# Editing an antibody Fv against thioredoxin

Target, thioredoxin: MIKVMSPSALEEQTKERALVVFSAPAWCAPCRALKPHVEALSNEVDYPVVDVDIDEAEAIRVMYDVMSVPRIYEFVNGEPVRELKGRTILALRTELAAE

Starting Fv, numbered sequentially along each chain: VH: EVKLHQSGAELVNPGASVKISCKAPGYNPLNNWMEWVKQRPGHGLEWIGEIDLSDGETNYNEKFKDKATFTADTSSNTAYMQLSSLTSDDSAVYYCAKRRLLYWGQGTTVTVSS VL: DIELTQSPSSMYASLGERVTITCKASQDISKDLNWFQQKPGKSPKTLIYHSKDLMDGVPSRFSGSGSGQDYSLIISSLEFEDMGIYYCLQLNSLPRTFGGGTKLELK

Predicted starting complex, target first:
């Protein structure tokens, strides 16, 4: 996974297709449980899978109005277009295949 | 960059109503609030209110609750603002905006004839 | 409603000059303040959000600072394209409210 901490770095990684994972690993147990699945997914796909820690990336949290974690979004051309609800690699594969 | 497209300028009679549209480029699953702002020379900018394009929930500035009515068409990502009982005080440029007023539409000029 | 008082209401400045515009809120707004620029006949363009964070594509000569009730927009070295009207906007509470604007003119 690719860790980003600024809006400009996020824009660079999401210029085309990307997955963006918003998390807060210091206090969010579901985020820590999700991490192995999104790490494994990042090794299977040919686009960036981006890690955003909302406690470290305050400018990103404010810009995108992130209110809860974990959240997984598909980005296209710098914009979120779909929220993914899967929390296992199998569920995420199924969602990504459905388009 | 979010590009918002508003409907064209309106010349209307006193006492009539007008409906302004604002189209967003797509559904944003993180934040779908559309906000409306009035700008008049000498009166600055005034926030009219907002509507959530996902479910139609609204927040109105108390000053405008009897003047403005928000609606939305979720399928086209289009918000509407209707202004009723028009007077010369309603002559202004009206903006839509998204993402907590980060991105602004091009504006719609409403002119109420006397 | 939260009042925002901008200072100055207008000013003249020379190319290359450092420009400071202030915005004072009637209560603590917890850095939930944006700055935007408007040129004649054009729609607003956001420069800074969350008191200090630059929008993408905004030149680095623009900066913002502040906390609590007191906020500033700074242009480190004025350029001709920076002429226009600057506004602050608070997002801490509904209704959203705006400063009265600062008209920046070349001289």
């Amino acid at each position: 996974m690719i860790k980003v901490m600024s809006p400009s770095a996020l824009e660079e990684q999401t210029k085309e297709r990307a997955l963006v994972v918003f998390s807060a690993p210091a206090w969010c147990a579901p985020c820590r449980a999700l991490k192995p699945h999104v790490e494994a997914l990042s090794n299977e796909v040919d686009y960036p899978v981006v890690d955003v820690d909302i406690d470290e990336a305050e400018a990103i949290r404010v810009m995108y109005d992130v209110m809860s974690v974990p959240r997984i979004y598909e980005f296209v051309n710098g914009e979120p277009v779909r929220e993914l609800k899967g929390r296992t690699i199998l569920a995420l594969r199924t969602e990504l295949a459905a388009e | 960059e979010v590009k918002l497209h508003q409907s064209g300028a309106e010349l209307v009679n006193p006492g009539a109503s007008v409906k302004i549209s604002c189209k967003a480029p797509g559904y944003n699953p993180l934040n779908n609030w559309m906000e409306w702002v009035k700008q008049r020379p000498g009166h600055g900018l005034e926030w009219i209110g907002e509507i959530d394009l996902s479910d139609g929930e609204t927040n109105y500035n108390e000053k405008f609750k009897d003047k403005a009515t928000f609606t939305a068409d979720t399928s086209s990502n289009t918000a509407y603002m209707q202004l009723s009982s028009l007077t010369s005080d309603d002559s202004a440029v009206y903006y839509c905006a998204k993402r907590r007023l980060l991105y602004w539409g091009q504006g719609t000029t409403v002119t109420v004839s006397s | 409603d939260i009042e925002l008082t901008q200072s100055p209401s207008s000013m003249y400045a020379s190319l290359g000059e450092r420009v400071t515009i202030t915005c004072k809120a009637s209560q603590d707004i917890s850095k939930d303040l944006n700055w935007f620029q408007q040129k004649p006949g054009k729609s607003p363009k956001t420069l800074i959000y969350h008191s200090k964070d630059l929008m993408d594509g905004v030149p680095s000569r623009f900066s913002g600072s502040g906390s609590g009730q007191d906020y500033s927009l700074i242009i480190s070295s004025l350029e001709f394209e920076d002429m226009g009207i600057y506004y602050c906007l608070q997002l801490n509470s509904l209704p959203r409210t705006f400063g009265g604007g600062t008209k920046l003119e070349l001289k």

All structures and changes in binding described here are computational predictions, not laboratory measurements.

## 1. VH L30Y and VH R99I

The starting Fv is the first reference. Its VH L30, in CDR-H1, rests against target Y64, Y73 and P80. VH R99, in CDR-H3, forms a salt bridge with target E79, hydrogen-bonds to the M63 backbone and touches Y64.

Against the reference, the mutant loses on predicted affinity and is discarded. It has no reliable pose from which to read new contacts. Isoleucine cannot pair with an acid, and tyrosine may crowd the leucine site, so either edit could be responsible.

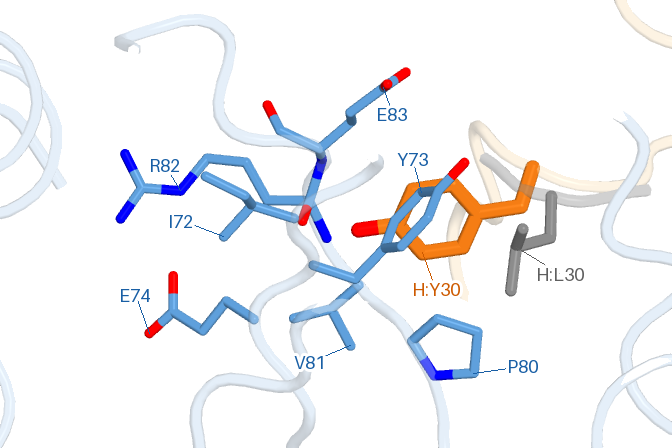
VH L30Y overlaid on the reference pose near target Y73, P80 and V81, with the old side chain gray, the new one orange and target residues blue. Here and below, any dashes link polar atoms that lie close in one sampled model; the description keeps to bonds found in a majority of the models.

## 2. VH R99M and VL Y49W

Methionine replaces the VH arginine that pairs with target E79. Tryptophan replaces VL Y49, a framework residue that lies against target M63 and hydrogen-bonds to the A59 backbone.

The mutant is predicted to be a worse binder than the reference, and neither edit is kept. Its placement on the target is uncertain. Methionine lacks the charge and tryptophan lacks the hydroxyl, so lost polar contacts are a plausible cause.

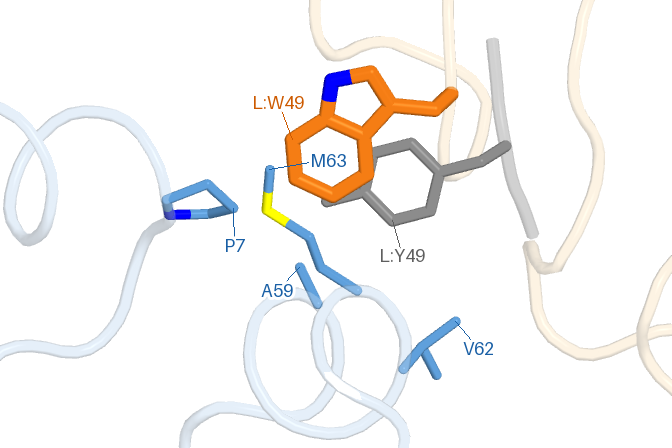
VL Y49W beside target P7, A59, V62 and M63.

## 3. VH R99Y and VL Y49W

The same VL edit, next to target A59 and M63, now accompanies a tyrosine in place of VH R99, the partner of target E79.

One would expect this mutant to bind more weakly than the reference, which stays in place. No dependable pose emerges. Tyrosine can donate a hydrogen bond but cannot form a salt bridge, which may matter here, although the VL tryptophan could also explain the result.

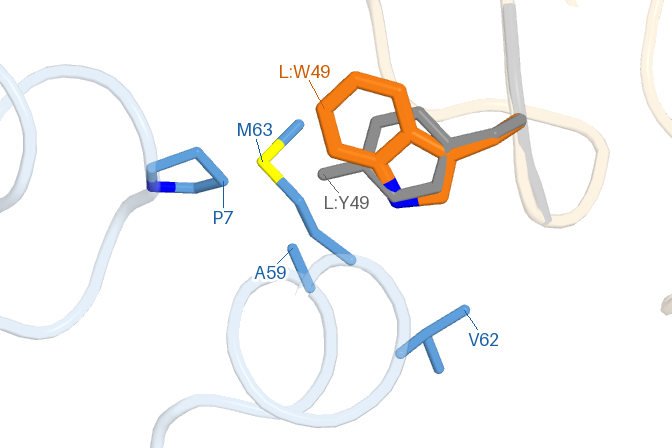
VL Y49W overlaid on the reference pose, with target P7, A59, V62 and M63.

## 4. VH P29L and VH R99G

VH P29, in CDR-H1, sits against target Y73, P80, V81 and R82. It becomes leucine, while glycine at VH 99 removes the side chain that reaches target M63, Y64 and E79.

The mutant loses to the reference on computed affinity and is dropped. Its binding geometry is unresolved. Both edits give the backbone more freedom, so looser loops may compound the loss of charge.

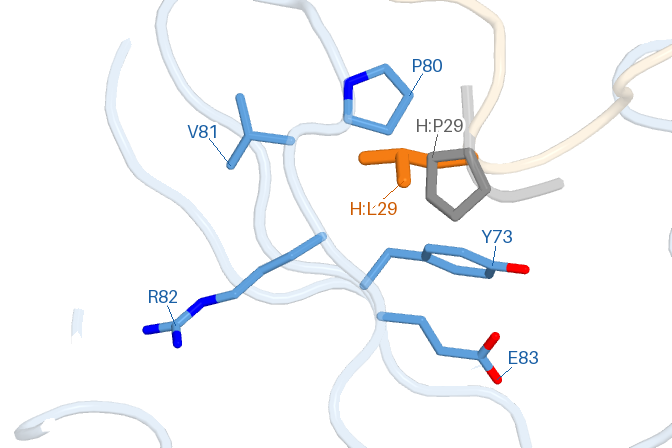
VH P29L near target Y73, P80, V81 and R82.

## 5. VH R100D

VH R100, in CDR-H3, lies against target D65. This single edit shortens the side chain and reverses its charge.

The mutant is modelled as a worse binder than the reference, so arginine stays. It cannot be placed on the target with confidence, but repulsion between the new aspartate and target D65 is a likely explanation.

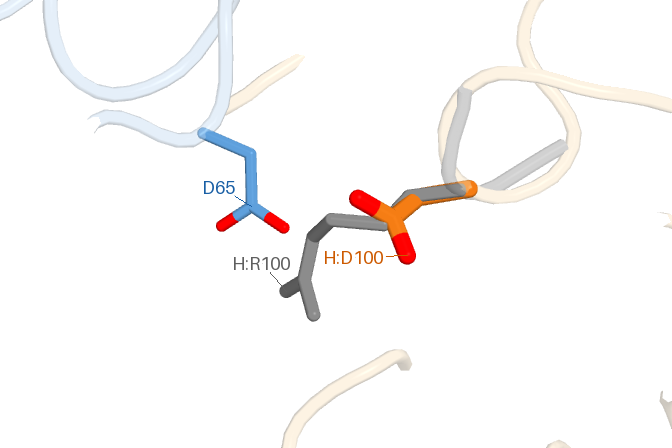
VH R100D overlaid on the reference pose beside target D65.

## 6. VL Y49N

VL Y49, which contacts target M63 and the A59 backbone, is edited alone to a small polar residue.

Compared with the reference, the mutant is expected to bind more weakly, and tyrosine is retained. The pose is again uncertain. Asparagine is probably too short to make the same hydrogen bond, and it offers the target methionine no aromatic face.

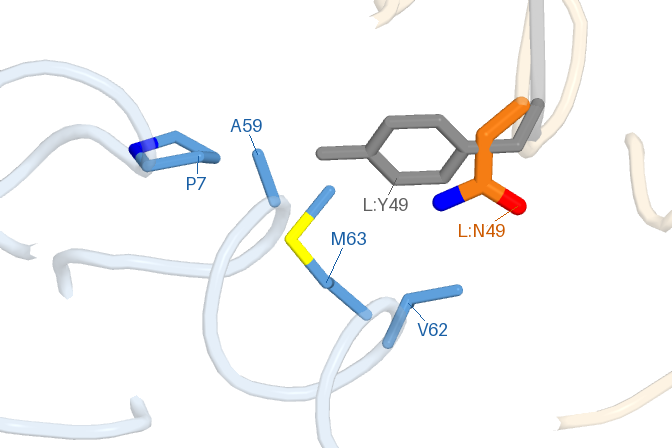
VL Y49N overlaid on the reference pose near target P7, A59, V62 and M63.

## 7. VH Y27P

VH Y27, in CDR-H1, only grazes target P80 and V81.

Against the reference, the proline mutant wins on predicted affinity and becomes the new reference. VH P27 makes the same marginal contact, so the contacts do not explain the gain. Proline may restrict the loop to a shape that suits the neighboring target strand.

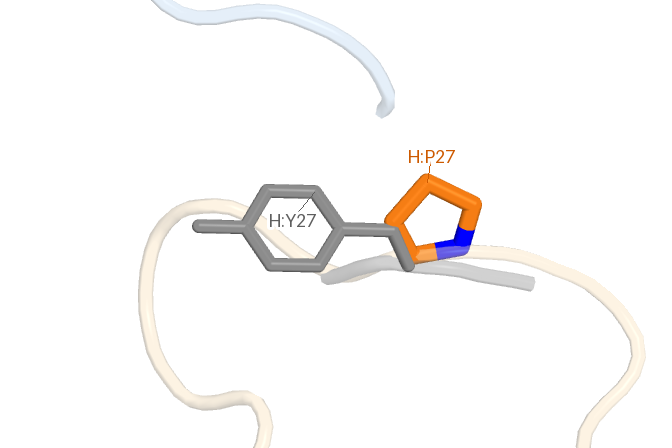
VH Y27P, with no target residue near enough to be drawn.

## 8. VH W33R and VL D53F

VH W33, in CDR-H1, has no persistent contact with the target. VL D53, in CDR-L2, touches target A59.

The mutant is predicted to be a far better binder than the reference, and both edits are carried forward. VL F53 lies against target E58 as well as A59, while VH R33 still makes no steady contact. Elsewhere, VH L30 reaches target F22, VH R100 forms a salt bridge with target D65, and VL H50 hydrogen-bonds to target E58. Phenylalanine plausibly covers more of the target helix while removing an acid near E58. Both edits also make the Fv more positive, which may suit this acidic site, but their separate shares are unknown.

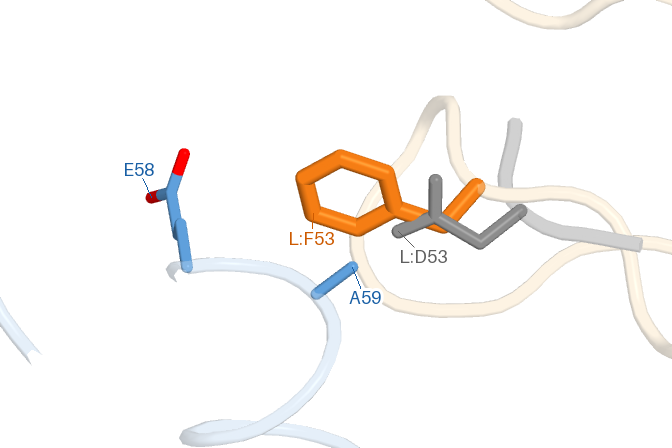
VL D53F beside target E58 and A59.

## 9. VH N32P and VL N92K

Neither VH N32, in CDR-H1, nor VL N92, in CDR-L3, touches the target consistently.

One would expect the mutant to bind more tightly than the reference, which it replaces. The new residues also lack steady contacts, but others shift. VH N28 gains hydrogen bonds to target E79 and, backbone to backbone, to P80. VH N31 moves its hydrogen bond from target D65 to the Y64 backbone. The salt bridge from VH R100 to target D65 is lost, as is the hydrogen bond from VL H50 to target E58. The benefit appears indirect, perhaps from proline reshaping CDR-H1, from the added positive charge, or from both.

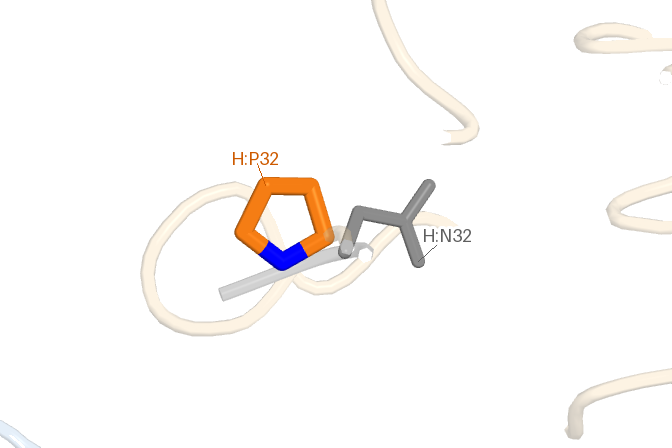
VH N32P, with no target residue close enough to appear.

## 10. VH N28S and VH P29K

VH N28 hydrogen-bonds to target E79 and the P80 backbone, and also rests on P80. Its neighbor VH P29 covers target Y73, P80, V81 and R82.

The mutant loses heavily to the reference on predicted affinity and is discarded. VH S28 only brushes target E79 and P80. VH K29 still touches target Y73 and V81 and forms a backbone hydrogen bond with P80, but no longer lies against R82. VH N31 loses its bond to the target Y64 backbone. These changes suggest a poorer fit along CDR-H1, without showing which edit matters more.

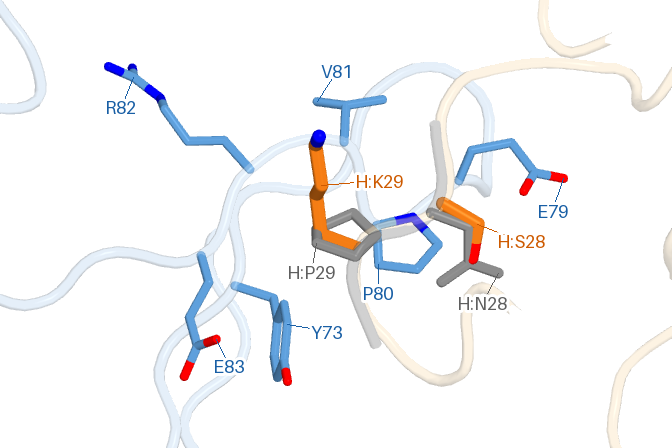
VH N28S and VH P29K near target Y73, E79, P80, V81 and R82.

## 11. VH R100Y

In the current reference, VH R100 touches target D65 without a salt bridge.

The tyrosine mutant is computed to be a worse binder than the reference and is not kept. VH Y100 maintains the contact and adds a hydrogen bond to target D65, but VH N28 loses its backbone bond with target P80. Together with VH R100D, this suggests that positive charge is worth more here than a neutral hydrogen bond.

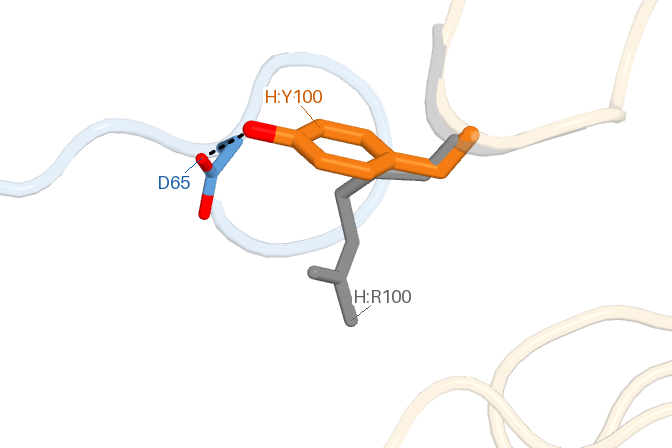
VH R100Y beside target D65.

## 12. VH R99K

VH R99 now lies against target Y64 and forms a salt bridge with E79. Lysine carries the same charge on a slimmer side chain.

The mutant is expected to bind more tightly than the reference and takes its place. VH K99 preserves the salt bridge and fits against target M63, Y64 and E79. Framework residue VH V2 gains contact with target E79, and VH N31 settles against target Y64. Target P80 loses its backbone bond with VH N28 and its contact with VH P29. Lysine probably fits this space more closely while supplying the charge absent from the isoleucine, methionine, tyrosine and glycine mutants, although each of those carries a second edit.

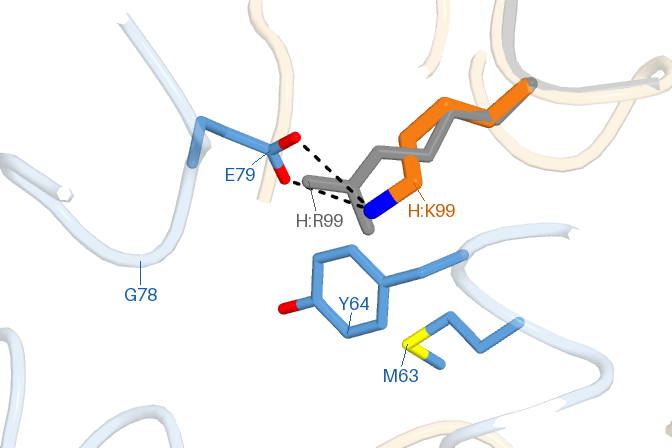
VH R99K among target M63, Y64, G78 and E79.

## 13. VH R100K

The same arginine-to-lysine edit is made at VH 100, which touches target D65.

Against the reference, the mutant roughly ties on predicted affinity, so arginine stays. VH K100 keeps the contact and forms a salt bridge with target D65, with no clear benefit. The position seems to favor a positive charge whether or not a close ion pair forms.

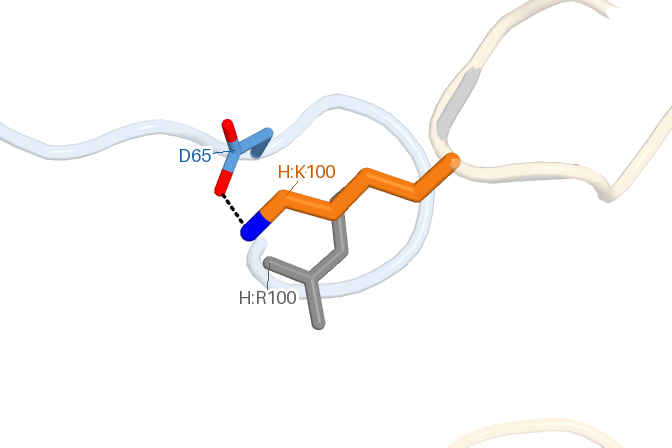
VH R100K beside target D65.

## 14. VH L30F and VH L102R

VH L30 sits among target F22, Y64, Y73 and P80. VH L102, in CDR-H3, rests on target M63.

The mutant is predicted to be a far worse binder than the reference, and both leucines are retained. VH F30 keeps the leucine's partners and adds target F75, while VH R102 touches target M63 and hydrogen-bonds to its backbone. However, VH V2 and VH N28 lose their interactions with target E79, and VH N31 loses its bond to the target Y64 backbone. One or both larger side chains may displace their neighbors, so that local gains cost more elsewhere.

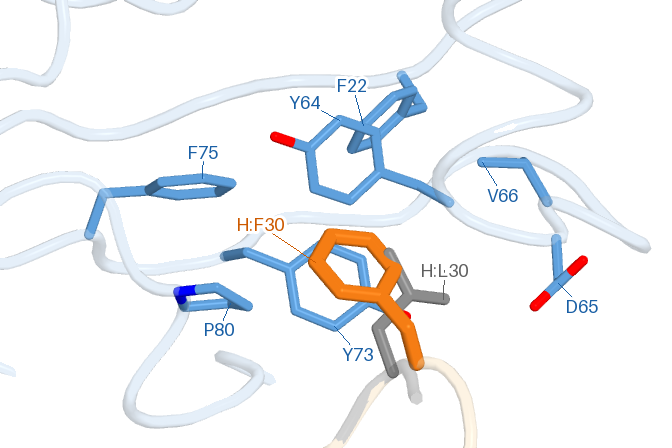
VH L30F among target F22, Y64, Y73, F75 and P80.

## 15. VH P29Q and VL H50I

VH P29 contacts target Y73, V81 and R82. VL H50, in CDR-L2, lies against target V62.

One would expect the mutant to bind far more weakly than the reference, which is unchanged. No trustworthy pose is available to explain the loss. Glutamine may loosen CDR-H1, and branched isoleucine may fit poorly where the flat histidine ring sits, but the effects cannot be separated.

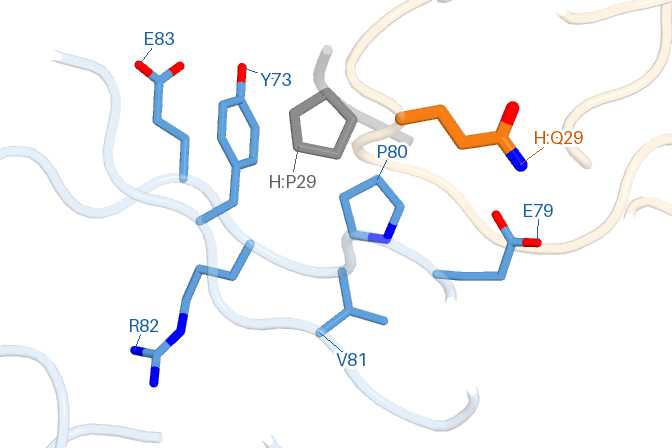
VH P29Q near target Y73, P80, V81 and R82.

## 16. VH N28S

VH N28, which hydrogen-bonds to target E79 and rests on P80, is now edited alone.

The mutant is modelled as a worse binder than the reference, so asparagine stays. VH S28 scarcely reaches target E79 and P80. VH P29 regains contact with target P80, but VH K99 no longer fits closely against target E79. Serine is probably too short to stand in for the amide. The larger loss in mutant 10 hints at an added cost from VH P29K, although the references differ.

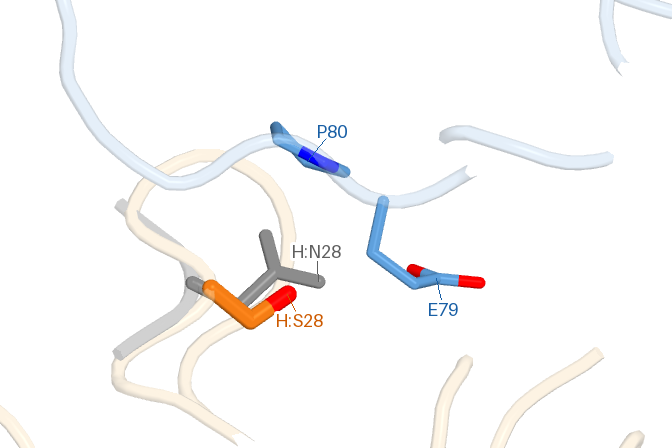
VH N28S beside target E79 and P80.

## Final design and what the predictions favor

The best design overall is mutant 12, which is predicted to bind far better than the starting Fv and has a confidently modelled interface. It carries VH Y27P, N32P, W33R and R99K, with VL D53F and N92K.

Final sequence: VH: EVKLHQSGAELVNPGASVKISCKAPGPNPLNPRMEWVKQRPGHGLEWIGEIDLSDGETNYNEKFKDKATFTADTSSNTAYMQLSSLTSDDSAVYYCAKKRLLYWGQGTTVTVSS VL: DIELTQSPSSMYASLGERVTITCKASQDISKDLNWFQQKPGKSPKTLIYHSKFLMDGVPSRFSGSGSGQDYSLIISSLEFEDMGIYYCLQLKSLPRTFGGGTKLELK

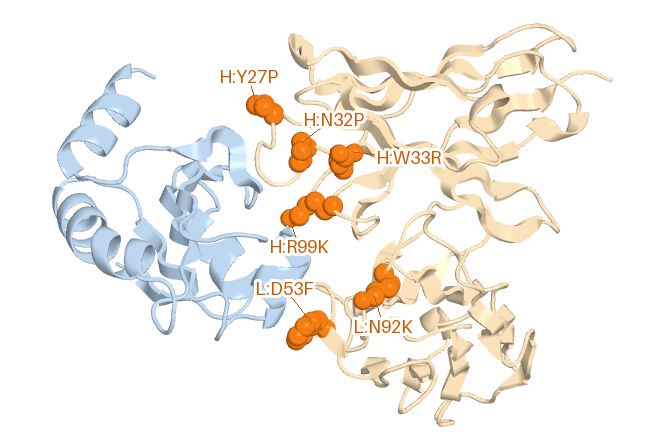
The final complex, with thioredoxin pale blue, the Fv pale orange and the side chains that differ from the start as orange spheres.

The predictions favor a binder that covers the target's hydrophobic residues closely and meets the surrounding acids with positive charge. In CDR-H1, this means asparagines at VH 28 and 31 for hydrogen bonds to target E79 and the Y64 backbone, proline at VH 29 against the target strands, and leucine at VH 30 among the target aromatics. The support for VH P29 and L30 comes only from paired edits. Proline is also favored at VH 27, and possibly at VH 32, despite little direct contact.

In CDR-H3, the predictions favor lysine at VH 99 opposite target E79, and arginine or lysine at VH 100 beside target D65. Target M63 is covered by VH L102, VL Y49 and VL M55. Along the same target helix, VL H50 meets V62, VL K52 forms a salt bridge with E58, and VL F53, introduced in a paired edit, lies over E58 and A59. VL D56 remains near the like-charged target E11 and is untested.

The predictions disfavor removing the positive charges at VH 99 and 100, and shortening VH N28 or VL Y49. With less certainty, they also disfavor replacing VH P29 or VL H50 and enlarging VH L30, VH L102 or VL Y49, even where a larger side chain adds contacts of its own.